# Nanobody recognition of a DUF2835 domain-containing protein

The target was a DUF2835 domain-containing protein from Alteromonadaceae.

Target sequence: MLSSYFFTLDVSYTECQSLYSGSFFDVVLVAENGTRVQVPINLLKQHINSRGIYGRFRLLTDQNHKAIAFERLR

Starting nanobody, numbered sequentially along the chain: EVQLVESGGGVVQPGGSLRLSCAASGFTLSENDDYWYRQAAGIERELIAAIYRSGSTNYVDSVKGRFTISRDNSENTMYLQMNSLRAEDTGLYYCATAKRVSPTLLLLYWGQGTLVTVSS

Folding the sequences together gives this model.
């Protein structure tokens, strides 16, 4: 069984610097439905650019809540 | 530098009690949501207790009524009081803090863990 979570993210480049300030494995994202979802940090880091992390994203998880994909939606 | 350091783990008999401590430095526990997790061998790390910035608490059913999470803001330290311990409570106990970076992003900071063994 796959589950989908959707996120509208607006994290500035300055705020993203915190992702590099220590030894982190996961972050917590707040989904559009208000659910807090723990996400591997490396999936989030793939989307950092000079403007930070901006846009709408989808997380796909398996039955064990393991992240399969984290993708920007247009 | 953000650090969380757990202490208070040990070996205890079934039915016994243990109090874990989590000392924080580099940030203020009471401004964030703080958690205790545990991990038994071969099992994924499990959230067991939360104390939110508001001061409200939440527990998974397996520990409700036996474990109490609390925070001492003057010492910047969080505690887990564990009573009526059972063999299945054996595991590595981690404190964690979800520190807000933005409205939708929180960083999850972890301690190194403290071992609790419940055995006869």
């Amino acid at each position: 069984m796959l589950s989908s979570y959707f996120f509208t993210l607006d994290v500035s480049y300055t705020e993203c610097q915190s992702l590099y300030s220590g030894s982190f494995f996961d972050v917590v994202l707040v989904a559009e439905n208000g659910t807090r979802v723990q996400v591997p940090i490396n999936l989030l880091k793939q989307h950092i650019n000079s403007r930070g992390i901006y846009g709408r994203f989808r997380l796909l998880t398996d039955q064990n809540h393991k992240a399969i994909a984290f993708e920007r939606l247009r | 530098e953000v650090q969380l350091v757990e202490s208070g783990g040990g070996v205890v008999q079934p039915g016994g009690s243990l109090r874990l401590s989590c000392a924080a430095s580099g940030f203020t526990l009471s401004e964030n949501d703080d958690y205790w997790y545990r991990q038994a061998a071969g099992i994924e790390r499990e959230l067991i207790a939360a104390i939110y910035r508001s001061g409200s608490t939440n527990y998974v059913d397996s520990v409700k009524g036996r474990f109490t999470i609390s925070r001492d803001n003057s010492e910047n330290t969080m505690y887990l009081q564990m009573n009526s311990l059972r063999a299945e409570d054996t595991g590595l106990y981690y404190c964690a803090t979800a520190k807000r970076v933005s409205p939708t992003l929180l960083l999850l900071y972890w301690g190194q863990g403290t071992l609790v063994t419940v055995s006869s």

All structures, gains, losses and neutral effects described here were computed, not measured.

## Y to D at position 52, S to I at position 102, L to V at position 105

Binding was evaluated for these three swaps, which hurt predicted binding severely. In the binder's CDR3 loop, L105 had rested against target V11, V27, L29 and L44, and S102 against V11, while Y52 in CDR2 had grazed target R36. The variant could not be placed reliably, so no single swap could be blamed.

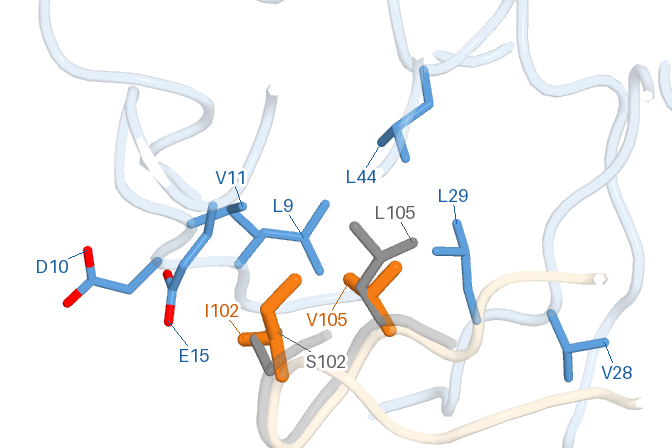
L to V at position 105 and S to I at position 102 (old side chains gray, new orange) near target V11, L29 and L44 (blue). Each close-up shows one of several predicted models, with close polar atoms joined by dashes; the text counts only contacts that most of the models share.

## L to H at position 107

This swap was predicted to leave binding neither stronger nor weaker. Leucine had touched target S18 and F24; histidine hydrogen-bonded to S18 and touched F25. Elsewhere, binder L108 gained a backbone hydrogen bond with target D26 while L105 lost some packing, so gains and losses may have cancelled. The starting sequence remained the working design.

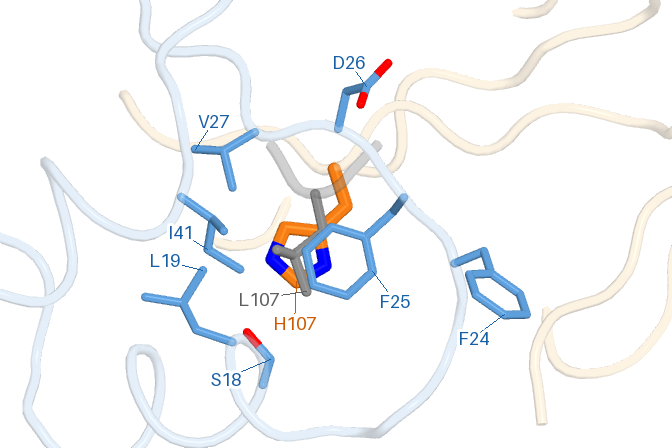
L to H at position 107, with target S18, F24 and F25.

## Y to F at position 35, L to M at position 105, L to I at position 108

In predicted binding, this variant was an improvement, and it became the working design. The binder shifted on the target. Its flexible, nonpolar M105 lay against target V11, V27 and L29, while I108 traded contact with target Q38 for packing against V28 and a backbone hydrogen bond with D26. F35, in CDR1, made no lasting contact.

Binder V2 gained a hydrogen bond to target S23, and binder D33 lost its salt bridge with target R36. The benefit could not be assigned to any one swap.

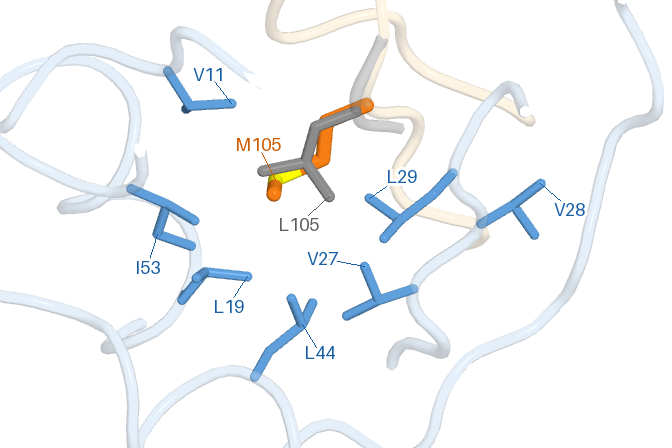
L to M at position 105, with target V11, V27 and L29.

## A to L at position 98

This CDR3 swap tightened the binder's modelled grip and was carried forward. Alanine had made no lasting contact, and leucine only brushed target R36. Binder W110, however, gained contact with target F25, suggesting that the larger side chain acted indirectly, perhaps by supporting the loop.

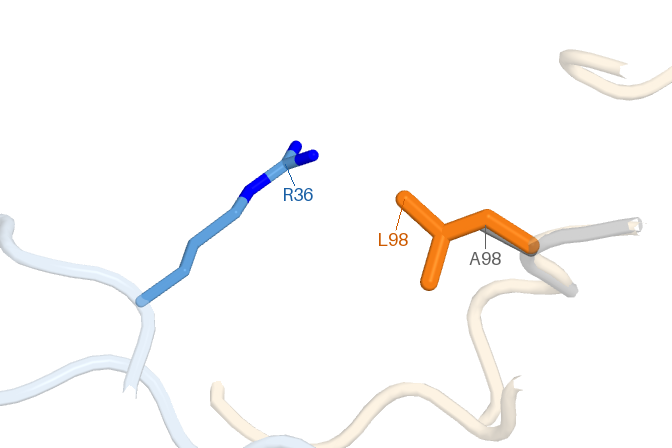
A to L at position 98, with target R36.

## I to L at position 108

The short version for this reversal was better predicted binding, and leucine rejoined the working design. The backbone bond with target D26 persisted, while isoleucine's packing against V28 disappeared. The contacts did not explain the gain, although leucine, which branches farther from the backbone, may have fitted more easily.

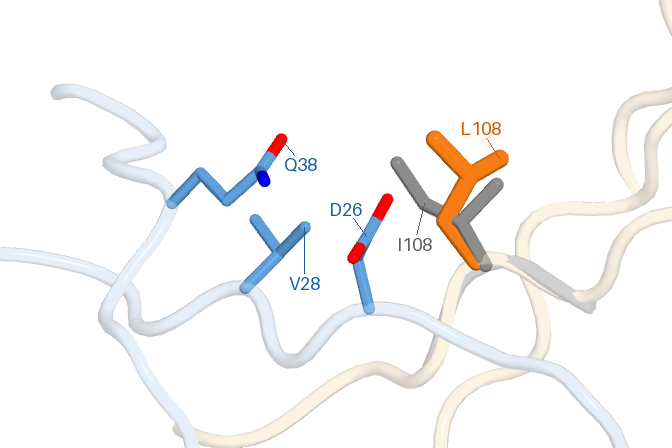
I to L at position 108, with target D26, V28 and Q38.

## L to Y at position 108

In summary, this swap was a large predicted setback. Tyrosine lost the backbone bond with target D26 and merely skimmed F24 and V28. Binder M105 also lost target V11, and binder L107 lost target F25. The bulky ring probably disturbed the loop's alignment with the target strand.

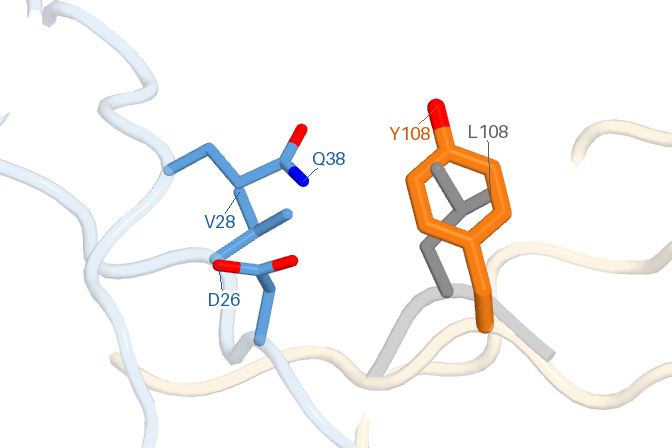
L to Y at position 108, with target D26, V28 and Q38.

## L to Y at position 106

When evaluated, this swap neither helped nor hurt computed binding, and leucine stayed. Side-chain packing moved from target V28 to V30, but the backbone hydrogen bond with V28 survived. Preserving that pairing may have been why tyrosine was tolerated here.

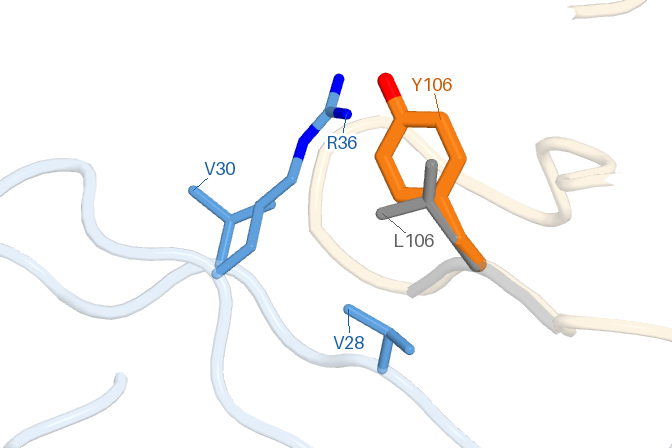
L to Y at position 106, with target V28, V30 and R36.

## R to G at position 100, L to H at position 107, Y to M at position 109

These swaps were predicted to make binding much weaker. Glycine removed a positive charge near target R36, and histidine again hydrogen-bonded to target S18 but lacked leucine's contact with V27. Methionine kept target F25 but lost S23, and binder V2 also lost S23. Any relief of repulsion was apparently outweighed, perhaps by lost packing or a floppier loop.

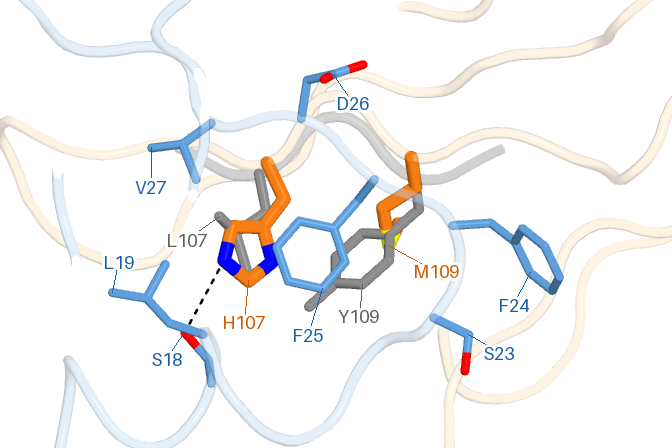
L to H at position 107 and Y to M at position 109, with target S18, S23 and F25.

## Y to R at position 109

In predicted binding, this swap was a long step backward from the working design. Tyrosine had lain against target S23 and F25. Arginine kept F25 and hydrogen-bonded to target S21, but both it and binder V2 lost S23. The new polar bond seemed a poor substitute for the ring's fit.

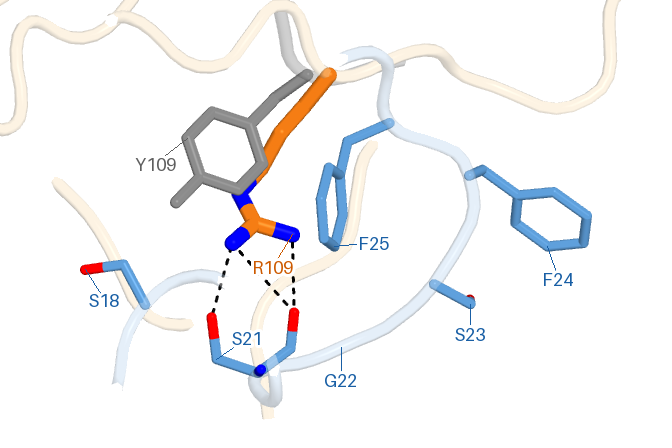
Y to R at position 109, with target S21, S23 and F25.

## L to D at position 106, L to F at position 107, Y to F at position 109

These swaps greatly loosened the binder's modelled grip. Aspartate kept the backbone bond with target V28 and formed a salt bridge with R36, but gave up packing against V28. Both phenylalanines retained their predecessors' contacts, and F107 reached target L19 as binder M105 lost it. Stripping water from aspartate, crowding by F107 or losing tyrosine's hydroxyl could each have contributed.

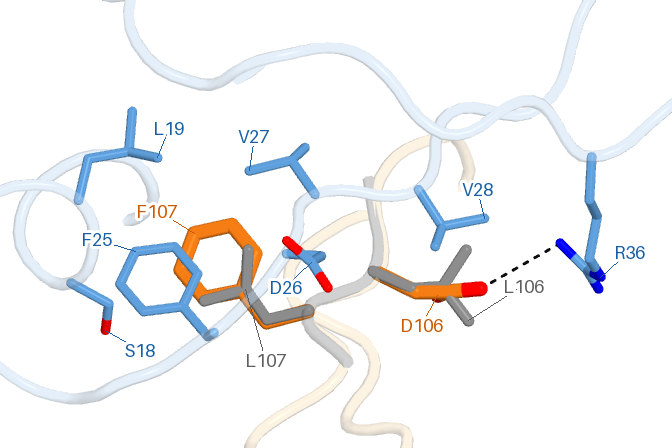
L to F at position 107 and L to D at position 106, with target L19, V28 and R36.

## V to S at position 101, T to M at position 104, Y to W at position 109

In short, this variant was expected to bind far worse. Serine, like valine, only grazed target E15 and S18. Methionine kept the backbone bond with target V30 and added packing there. Tryptophan held target F25 but lost S23, while binder V2 lost S23 and binder L107 lost target S18. The larger ring may have displaced its neighbours, but it was not tested alone.

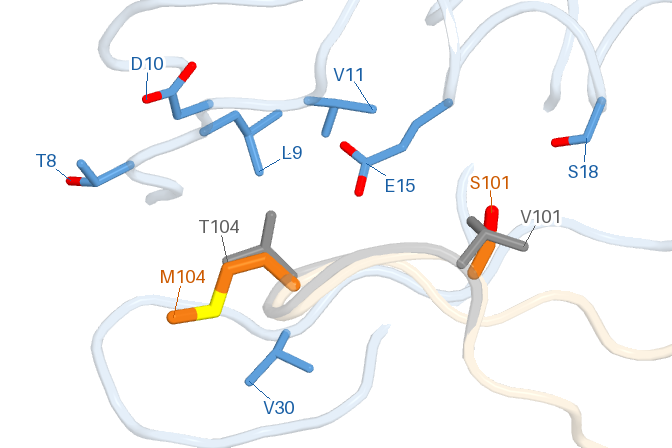
T to M at position 104 and V to S at position 101, with target E15, S18 and V30.

## Y to V at position 109

This swap amounted to a predicted setback. Valine made only glancing contact with target F24 and F25, in place of tyrosine's packing against S23 and F25. Although nonpolar, it was probably too short to cover that surface.

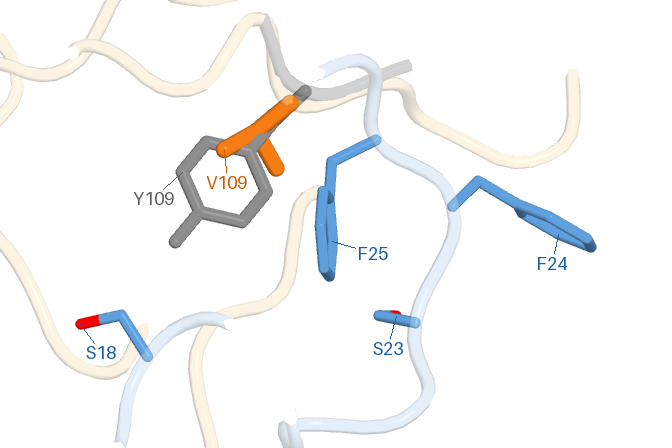
Y to V at position 109, with target S23, F24 and F25.

## L to V at position 107

On evaluation, this swap hurt computed binding badly. Leucine had spanned target S18, F25 and V27, whereas valine reached only F25, and binder Y109 lost target S23. Since histidine had been tolerated in the starting design, reach seemed to matter more here than nonpolar character alone.

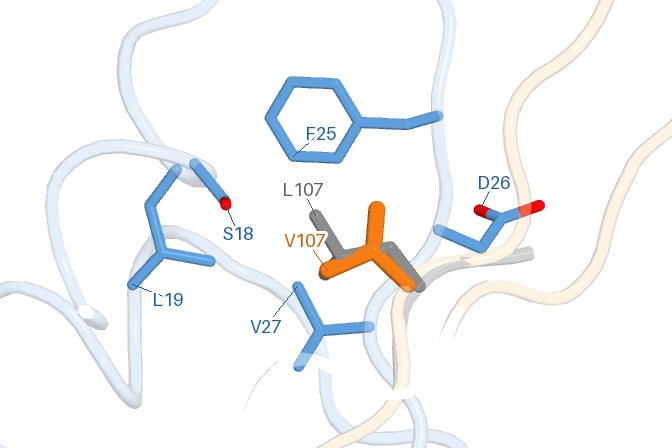
L to V at position 107, with target S18, F25 and V27.

## L to Y at position 98, M to I at position 105, Y to E at position 109

The effect of these swaps was far weaker predicted binding. They replaced the binder's light touch on target V28 and R36, its methionine against V11, L19, V27 and L29, and its ring against S23 and F25. No dependable model of the complex emerged, leaving the cause unresolved.

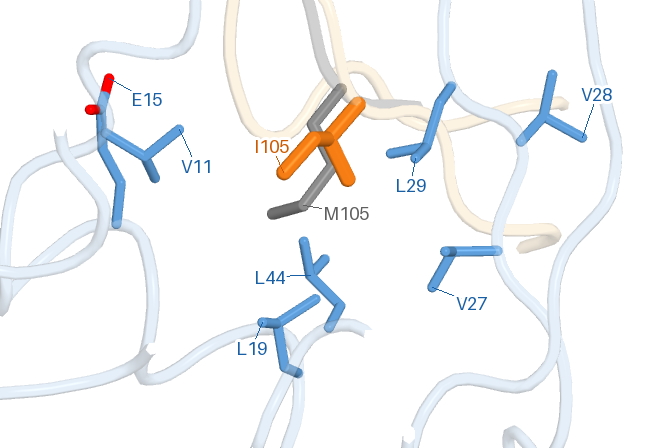
M to I at position 105, with target V11, L19, V27 and L29.

## Y to K at position 109

Relative to the working design, this swap was a large loss in predicted binding. Lysine only brushed target S23, F24 and F25. As with arginine, a flexible, charged chain appeared ill suited to the surface that tyrosine's flat ring had covered.

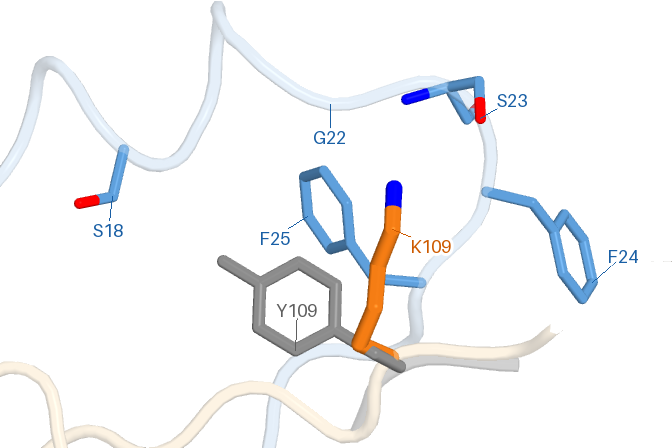
Y to K at position 109, with target S23, F24 and F25.

## L to P at position 98

This swap loosened the binder's predicted grip. Leucine had lightly touched target V28 and R36, and proline made no lasting contact. So small a contact change explained little; like alanine, proline may have given the loop less support.

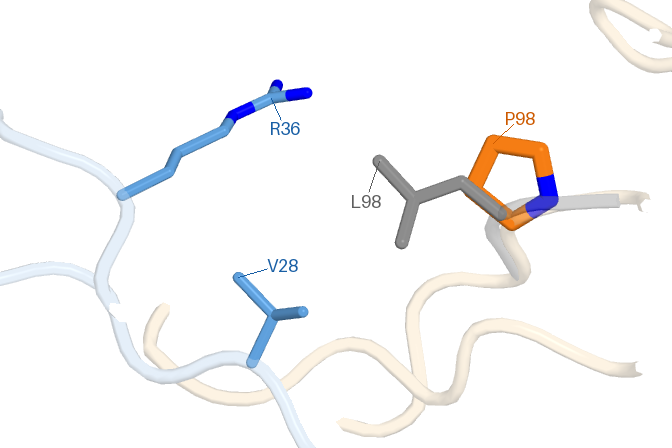
L to P at position 98, with target V28 and R36.

## M to F at position 105

The short version for this swap was worse modelled binding. Phenylalanine met the same target residues as methionine: V11, L19, V27 and L29. The contacts therefore did not explain the loss, though a rigid ring may have conformed less well to this nonpolar patch.

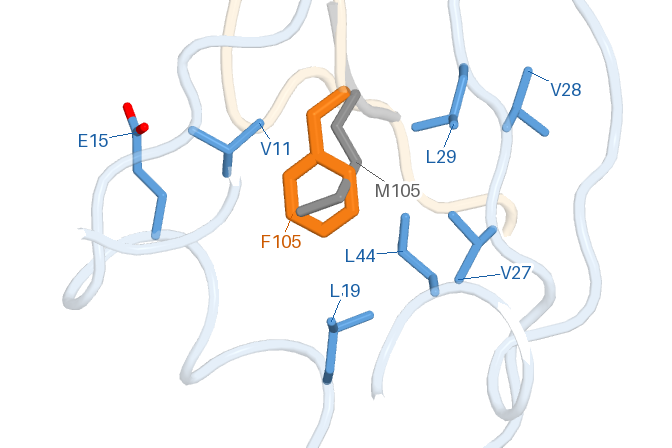
M to F at position 105, with target V11, L19, V27 and L29.

## The final design

The best design carried Y to F at position 35, A to L at position 98 and L to M at position 105, with leucine restored at position 108. Its predicted binding was far better than that of the starting nanobody, and its interface was modelled with confidence.

Final sequence: EVQLVESGGGVVQPGGSLRLSCAASGFTLSENDDFWYRQAAGIERELIAAIYRSGSTNYVDSVKGRFTISRDNSENTMYLQMNSLRAEDTGLYYCATLKRVSPTMLLLYWGQGTLVTVSS

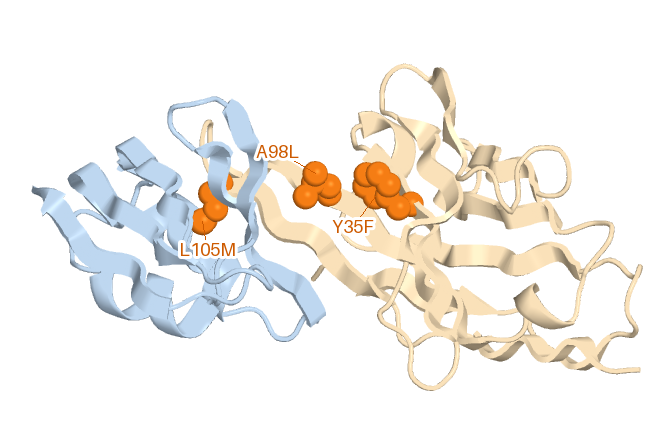
The final complex, with the target pale blue, the binder pale orange and side chains differing from the start as orange spheres.

## What the target wanted from a binder

The predictions favored a CDR3 paired along the target's backbone, with binder T104, L106, L108 and the adjoining framework W110 hydrogen-bonded to target V30, V28, D26 and F24, respectively. Binder E1 and V2 added bonds to target G22 and S23.

Among binder side chains, the predictions favored flexible, nonpolar methionine at 105, leucine's reach at 107, and tyrosine at 109 against target S23 and F25. Leucine also did best at 98 and 108, while 106 accepted leucine or tyrosine.

They disfavored proline at 98, phenylalanine at 105, valine at 107 or 109, tyrosine at 108 and positive charge at 109. Variants that gained a hydrogen bond or salt bridge while giving up packing or backbone pairing often fared worse, so preserving the loop's fit appeared to matter most.